# Fitting a nanobody to snaclec jerdonibitin subunit alpha

The target is snaclec jerdonibitin subunit alpha from *Protobothrops jerdonii*.

Target sequence: DCPFDWSSFRQYCYRVFKQLKTWEDAERFCSEQVKGARLVSIESYREAVFVAQLLSENIKATKSHVWIGLSVENKGQQCSSKWSDGSSVSYENLVKPFSKKCFVLKKESEFHKWFNVYCGQQHLFMCKFLRPR

Starting nanobody, numbered sequentially along the chain: QLQLQESGPGLVKPSETLSLTCTVSGGSIDNLIDIWSWIRQPPGKGLEWIGHILLPRGPYYNPSLENRVTISVDTSKNQFSLKLSSVTAADTAVYYCARARLRRGGGVSPLYRGQGTLVTVSS

This is the structural model for those sequences.
Amino acid sequence: DCPFDWSSFRQYCYRVFKQLKTWEDAERFCSEQVKGARLVSIESYREAVFVAQLLSENIKATKSHVWIGLSVENKGQQCSSKWSDGSSVSYENLVKPFSKKCFVLKKESEFHKWFNVYCGQQHLFMCKFLRPR
Amino acid sequence: QLQLQESGPGLVKPSETLSLTCTVSGGSIDNLIDIWSWIRQPPGKGLEWIGHILLPRGPYYNPSLENRVTISVDTSKNQFSLKLSSVTAADTAVYYCARARLRRGGGVSPLYRGQGTLVTVSS
Repeated sequence: DCPFDWSSFRQYCYRVFKQLKTWEDAERFCSEQVKGARLVSIESYREAVFVAQLLSENIKATKSHVWIGLSVENKGQQCSSKWSDGSSVSYENLVKPFSKKCFVLKKESEFHKWFNVYCGQQHLFMCKFLRPR
Repeated sequence: QLQLQESGPGLVKPSETLSLTCTVSGGSIDNLIDIWSWIRQPPGKGLEWIGHILLPRGPYYNPSLENRVTISVDTSKNQFSLKLSSVTAADTAVYYCARARLRRGGGVSPLYRGQGTLVTVSS
């Protein structure tokens, strides 16, 4: 079972936090709440619907934005510029549309679309962790 | 295993629209962290990125082609497509569809591409 004040979907537990934090501070905050918790990842349509509904129930302000656990920031110099057959592709072209590096959900899209934003902005956030056995 | 298969006409007349479809099997196209891409290689040249789509964000195109390119997804058929309008001989190339995946720790996975299909623009 999920802890008190956490919502359940499949094998995961989710919670909205209304403090404003940078992406990095929100990620750290999640990890400090429950072992293994991180900013929410959204990998399927069913999960996206669940997350959107949970956010709509918890967030009333129309201009509130919510971090998701996705950052394309690469702190190392190691990025793949090669196909699996060894040929080269410009990594810049793959990541250029994500130039601000981080993503939020916005109420104007009913929390369904991902918007690329600078990671140093402060936003609300949702944490997610795998339910303990 | 994930498989990507390009299909469409191999010959297109100048000024017409090049139309290709990528059929995805062994995986689902509606995975929200996957980046679905079109790439081409003109004869004797390197790979050129045409554009991609990330479903929750929408499409993004190479600025040099963006006025002529449309990439779309049909989740019911597990396919995504490329339309390139007003083609010329310069658009002759091997066209590939590809998938990359956003990583939680940052960056993007290497592209996994299909076998490619030659499209020739000729009278």

All structures and outcomes here are computed, and none has been checked by experiment.

## Mutant 1

Q: Is I33N+Y60F bad news for the nanobody's binding?

A: Yes, predicted binding weakens. CDR1 trades a hydrophobic side chain for an amide, and CDR2 loses a hydroxyl. Neither this mutant nor the starting design docks convincingly, so contacts cannot explain the difference. The starting design remains the template, the best design so far and the base for further replacements.

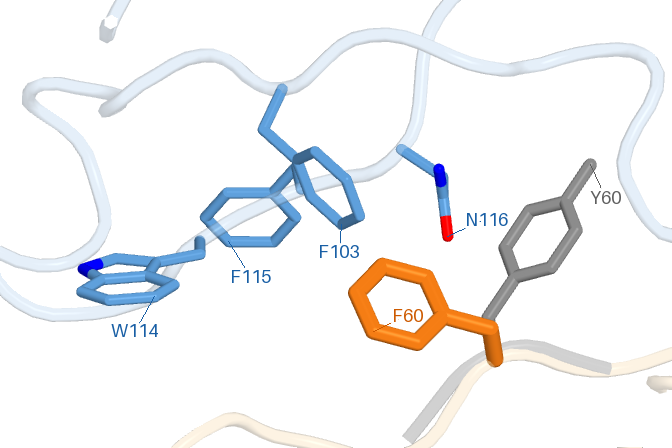
Y60F near target F103, W114 and N116, with the old binder laid onto the new pose (old side chain gray, new orange, target blue). In every panel, a dashed line is a polar contact in that particular model; the text follows the consensus of the predictions, so the two can differ.

## Mutant 2

Q: Is I33E+P110I+L111T affinity-enhancing, affinity-reducing or neutral?

A: Affinity-reducing, by prediction. It puts an acid in CDR1 and two branched side chains late in CDR3. There is still no reliable pose to suggest a cause, and the template stays.

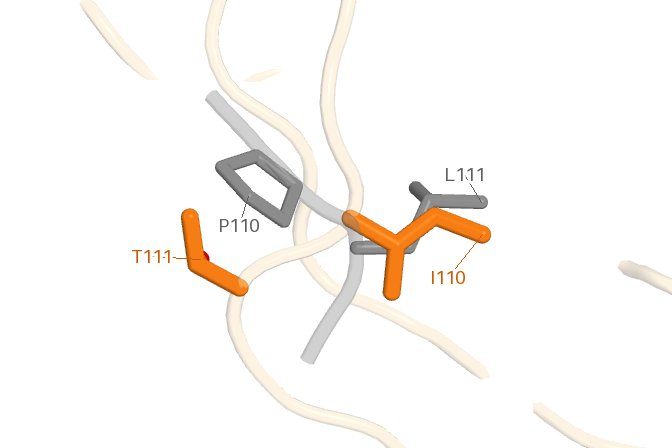
P110I+L111T, with the old binder overlaid on the new pose and no target residue near enough to draw.

## Mutant 3

Q: What is the verdict on N31R+A100Y+R104H: tighter, looser or the same?

A: Far tighter in the prediction, and a defined pose emerges. In CDR1, R31 forms a salt bridge with target E43 and hydrogen-bonds to its backbone. In CDR3, Y100 rests against target L94 and bonds to that residue's backbone.

Binder H104 nestles against target R38, L39 and G69, with hydrogen bonds to E27, R38 and the G69 backbone. A compact, mostly neutral histidine plausibly suits the neighborhood of target R38 better than another arginine does, though no replacement can take sole credit. This mutant becomes the template.

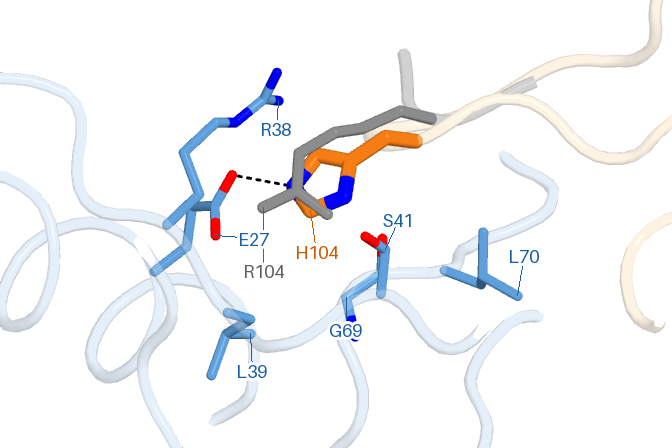
R104H among target E27, R38, L39 and G69.

## Mutant 4

Q: Does R31Y+P56I improve binding, or is it a liability?

A: It is a major predicted liability, leaving no dependable pose. Tyrosine cannot reproduce R31's salt bridge with target E43. In the template's CDR2, P56 lies against target W114 and shares a backbone hydrogen bond with it, an arrangement that proline's rigidity may support. Either loss could matter.

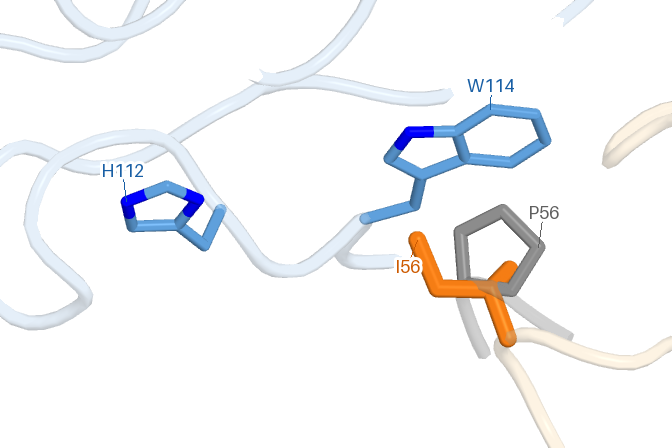
P56I beside target H112 and W114.

## Mutant 5

Q: Would H52F+P56V+G105Q be bad news for binding?

A: Yes, modelled binding is much weaker. In CDR2, F52 keeps histidine's packing against target P97 and F98, while V56 still meets target W114 but loses the backbone bond. In CDR3, Q105 only grazes target R38. Binder I33 also lets go of target E43, and binder R57 of target P97 and F98, suggesting that the disturbance spreads.

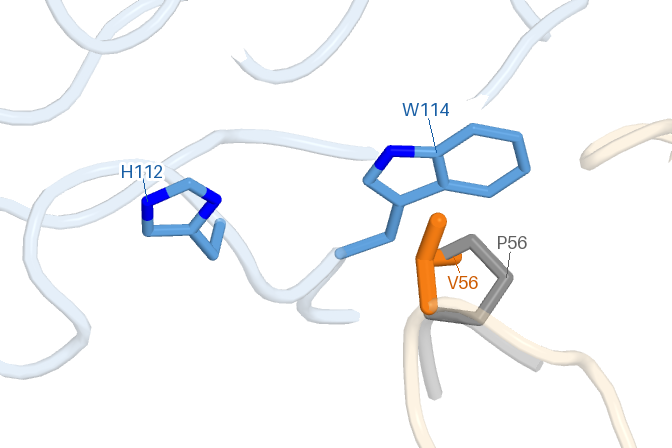
P56V next to target H112 and W114.

## Mutant 6

Q: How does I33R+Y100A+H104R classify: affinity-enhancing, affinity-reducing or neutral?

A: Strongly affinity-reducing, as computed. R33 gains a salt bridge to target E43 while R31 loses its own. A100 is too small to retain tyrosine's hold on target L94. R104 gives up histidine's hydrogen bonds to target E27 and R38 and brings positive charge close to the latter. The CDR3 reversions are the likelier culprits, although neither is isolated.

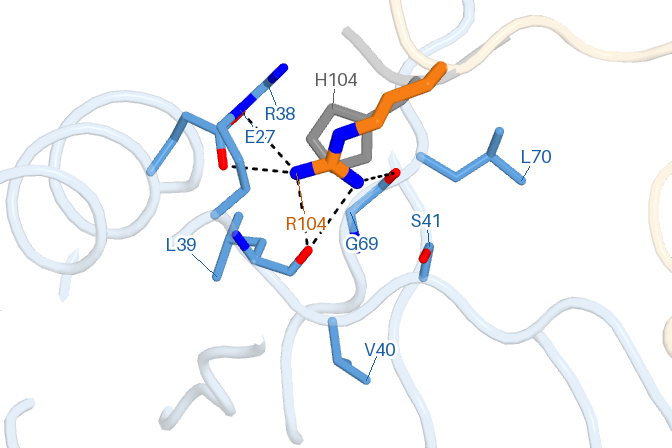
H104R with target E27, R38, L39 and G69.

## Mutant 7

Q: Tighter, looser or the same with D30R+L32K+R57M?

A: Looser, the prediction says. Binder L32 packs against target E43, S44 and W114 and pairs with the E43 backbone, whereas K32 merely skims the surface. Position 30 stays peripheral, and R31 loses its salt bridge. M57 drops a hydrogen bond to target P97 but adds packing with target F103 and W114, apparently too little to offset the CDR1 losses.

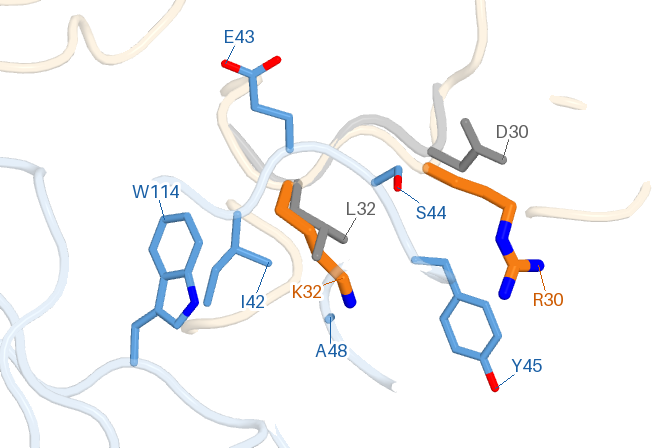
D30R+L32K near target E43, S44, Y45 and W114.

## Mutant 8

Q: Is L32D+G106Y an improvement or a liability?

A: A severe liability for predicted binding, with no trustworthy pose. Aspartate puts negative charge where leucine meets acidic target E43. In CDR3, G106 makes backbone hydrogen bonds with target S71, a close approach that tyrosine might obstruct.

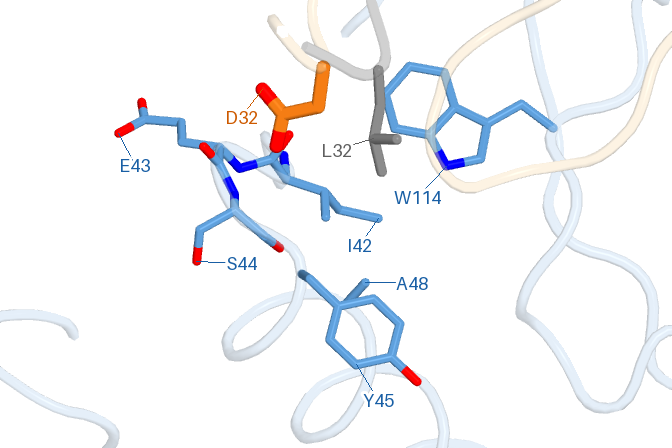
L32D facing target E43, S44 and W114.

## Mutant 9

Q: Does R31W+L54V+A98Y spell bad news for binding?

A: Yes, expected binding falls sharply and the pose becomes uncertain. Tryptophan removes the charge that pairs with target E43, and valine shortens a CDR2 side chain that reaches target F98 and W114. A98, at the base of CDR3, has no consistent target contact, so any harm from tyrosine there may be indirect.

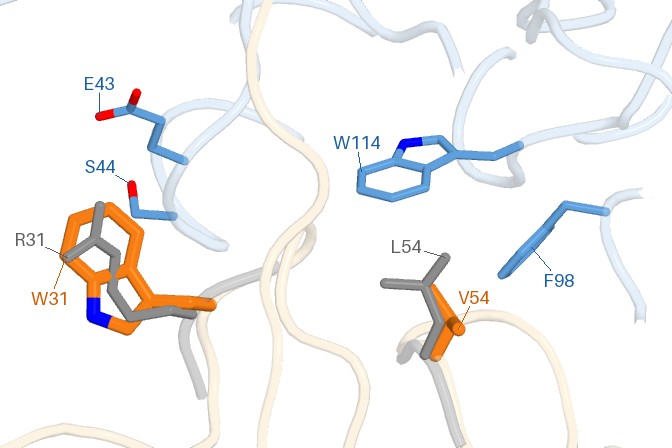
R31W+L54V with target E43, S44, F98 and W114.

## Mutant 10

Q: Does L32M+I33R+G107Y count as affinity-enhancing, affinity-reducing or neutral?

A: Heavily affinity-reducing in the model, which finds no convincing placement. In the template, L32 and I33 both lean on target E43, and G107 in CDR3 pairs backbones with target E73. Crowding at that glycine or losing leucine's shape could be responsible.

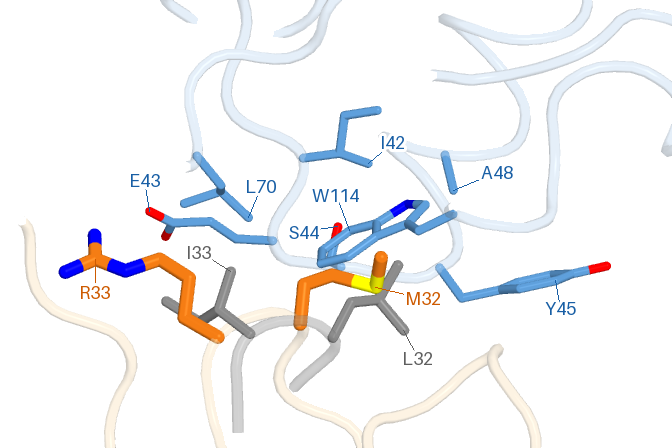
L32M+I33R laid onto the template's pose, near target E43, L70 and W114.

## Mutant 11

Q: What is the call on I33R+Y60N+G105R: tighter, looser or unchanged?

A: Tighter, as predicted, making this the new template. Where I33 simply packs against target E43, R33 forms a salt bridge and also lies along target L70 and W114. N60 preserves tyrosine's contact with target P97. R105 replaces glycine's glancing contacts with packing against target W23 and a salt bridge to E24, despite the target's positive R38 and K75 nearby.

Binder R31 loses its salt bridge, and H104 its hydrogen bond to target R38. Since I33R also appears in mutants 6 and 10, those setbacks probably owe more to its companions.

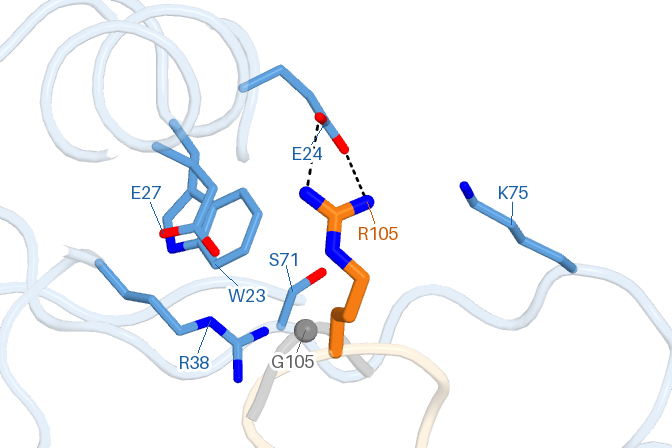
G105R among target W23, E24, R38 and K75.

## Mutant 12

Q: Does R33F+Y100F+P110Q help binding, or is it a liability?

A: It is a large computed liability, and the docking turns unreliable. F33 cannot form a salt bridge with target E43, and F100 lacks the hydroxyl to bond with the backbone of target L94. P110 makes no lasting contact, though it may help shape CDR3.

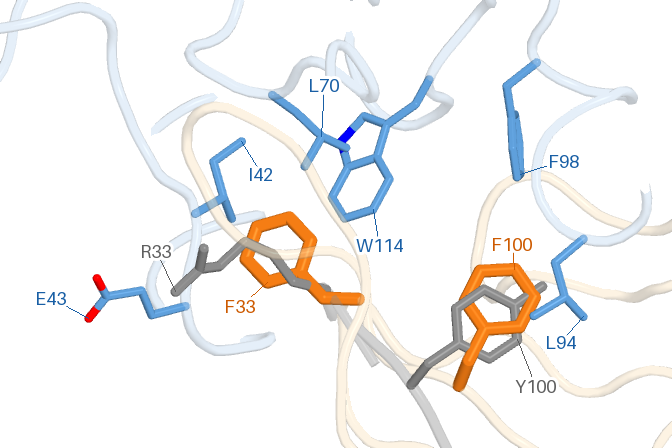
R33F+Y100F with target E43, L70, L94 and W114.

## Mutant 13

Q: Is R33L+H104G bad news for binding?

A: Yes, predicted affinity drops. L33 keeps the packing with target L70 and W114 but forfeits the E43 salt bridge. G104 retains only a backbone bond to target S71, giving up histidine's contacts with target W23, E27, R38, L39 and G69. Binder L32 also loses its backbone bond, and a few new contacts elsewhere seem unable to compensate.

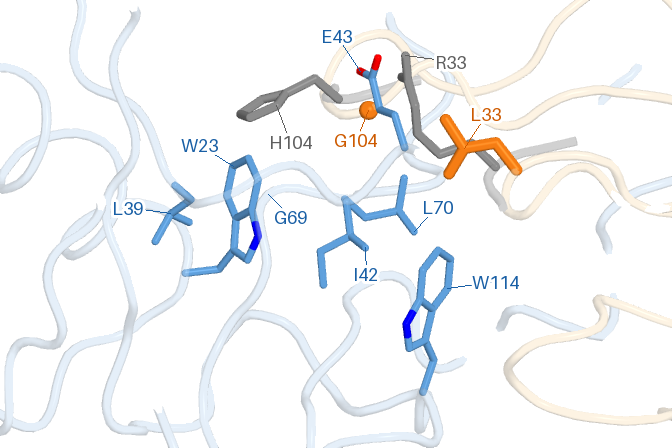
R33L+H104G near target W23, L39, E43, G69 and W114.

## Mutant 14

Q: Where does R31H+P56R+Y100W fall: affinity-enhancing, affinity-reducing or neutral?

A: Sharply affinity-reducing, by prediction. H31, like R31 in this template, only brushes target E43. R56 keeps proline's contacts with target W114 and adds hydrogen bonds to target H112, while W100 packs against target L94 without tyrosine's hydrogen bond. Binder R33 and R57 both lose packing with target W114, and R57 with target F103 too. That may contribute, but the contacts only partly explain so large a drop.

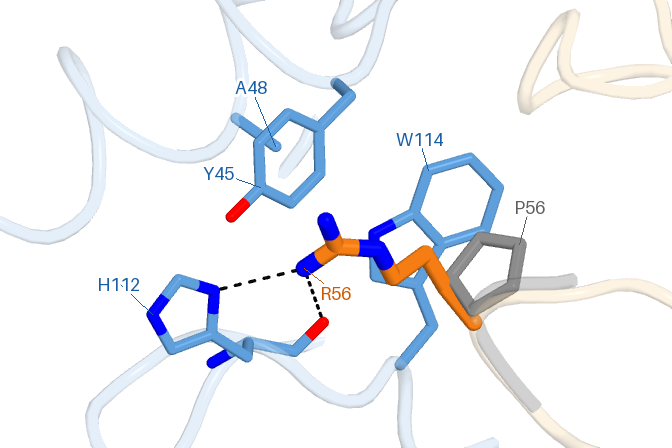
P56R beside target Y45, H112 and W114.

## Mutant 15

Q: What is the verdict on R57V+L111A: tighter, looser or the same?

A: Tighter in the model, so both replacements are kept. V57 holds onto target F103 and W114 without placing a charge against their rings, which may outweigh losing arginine's F98 contact and backbone bond. In CDR3, A111 sheds only faint contacts with target W83 and L94. Binder R31 regains its salt bridge and G107 bonds to target Y91, while Y100 loses its hydrogen bond. Either replacement could drive the gain.

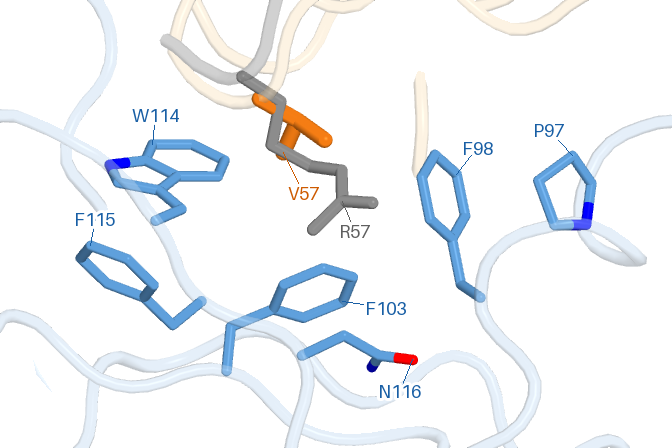
R57V among target F98, F103 and W114.

## What this target wants

The best design is mutant 15, which carries N31R+I33R+R57V+Y60N+A100Y+R104H+G105R+L111A. It docks confidently and is predicted to bind far better than the start.

Final sequence: QLQLQESGPGLVKPSETLSLTCTVSGGSIDRLRDIWSWIRQPPGKGLEWIGHILLPVGPNYNPSLENRVTISVDTSKNQFSLKLSSVTAADTAVYYCARYRLRHRGGVSPAYRGQGTLVTVSS

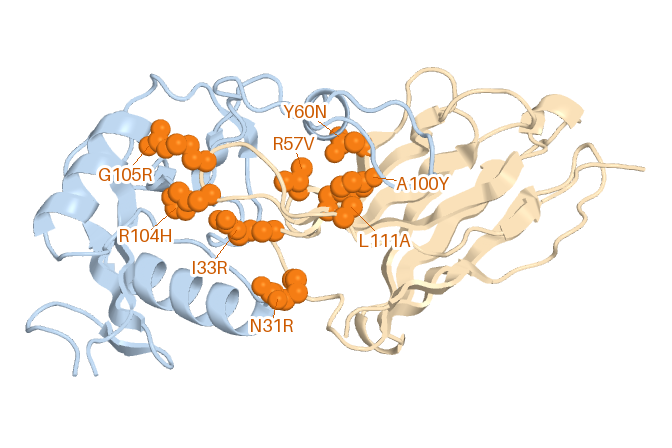
The final complex, with the target pale blue, the binder pale orange and side chains that differ from the start as orange spheres.

The predictions favor arginines facing the target's acids: binder R31 and R33 at E43, and binder R105 at E24. They favor histidine at binder position 104, beside target E27 and R38, and tyrosine at 100, against target L94. The target's aromatic F98, F103 and W114 suit compact hydrophobic partners, here binder L32, L54, P56 and V57. Framework residues I39, L47, Y96 and R113 add packing around target W83.

The predictions argue against charge at binder position 32, replacing P56, or adding bulk at G106 and G107, whose backbones bond to the target. Because every mutant combines replacements, each of these preferences remains an inference.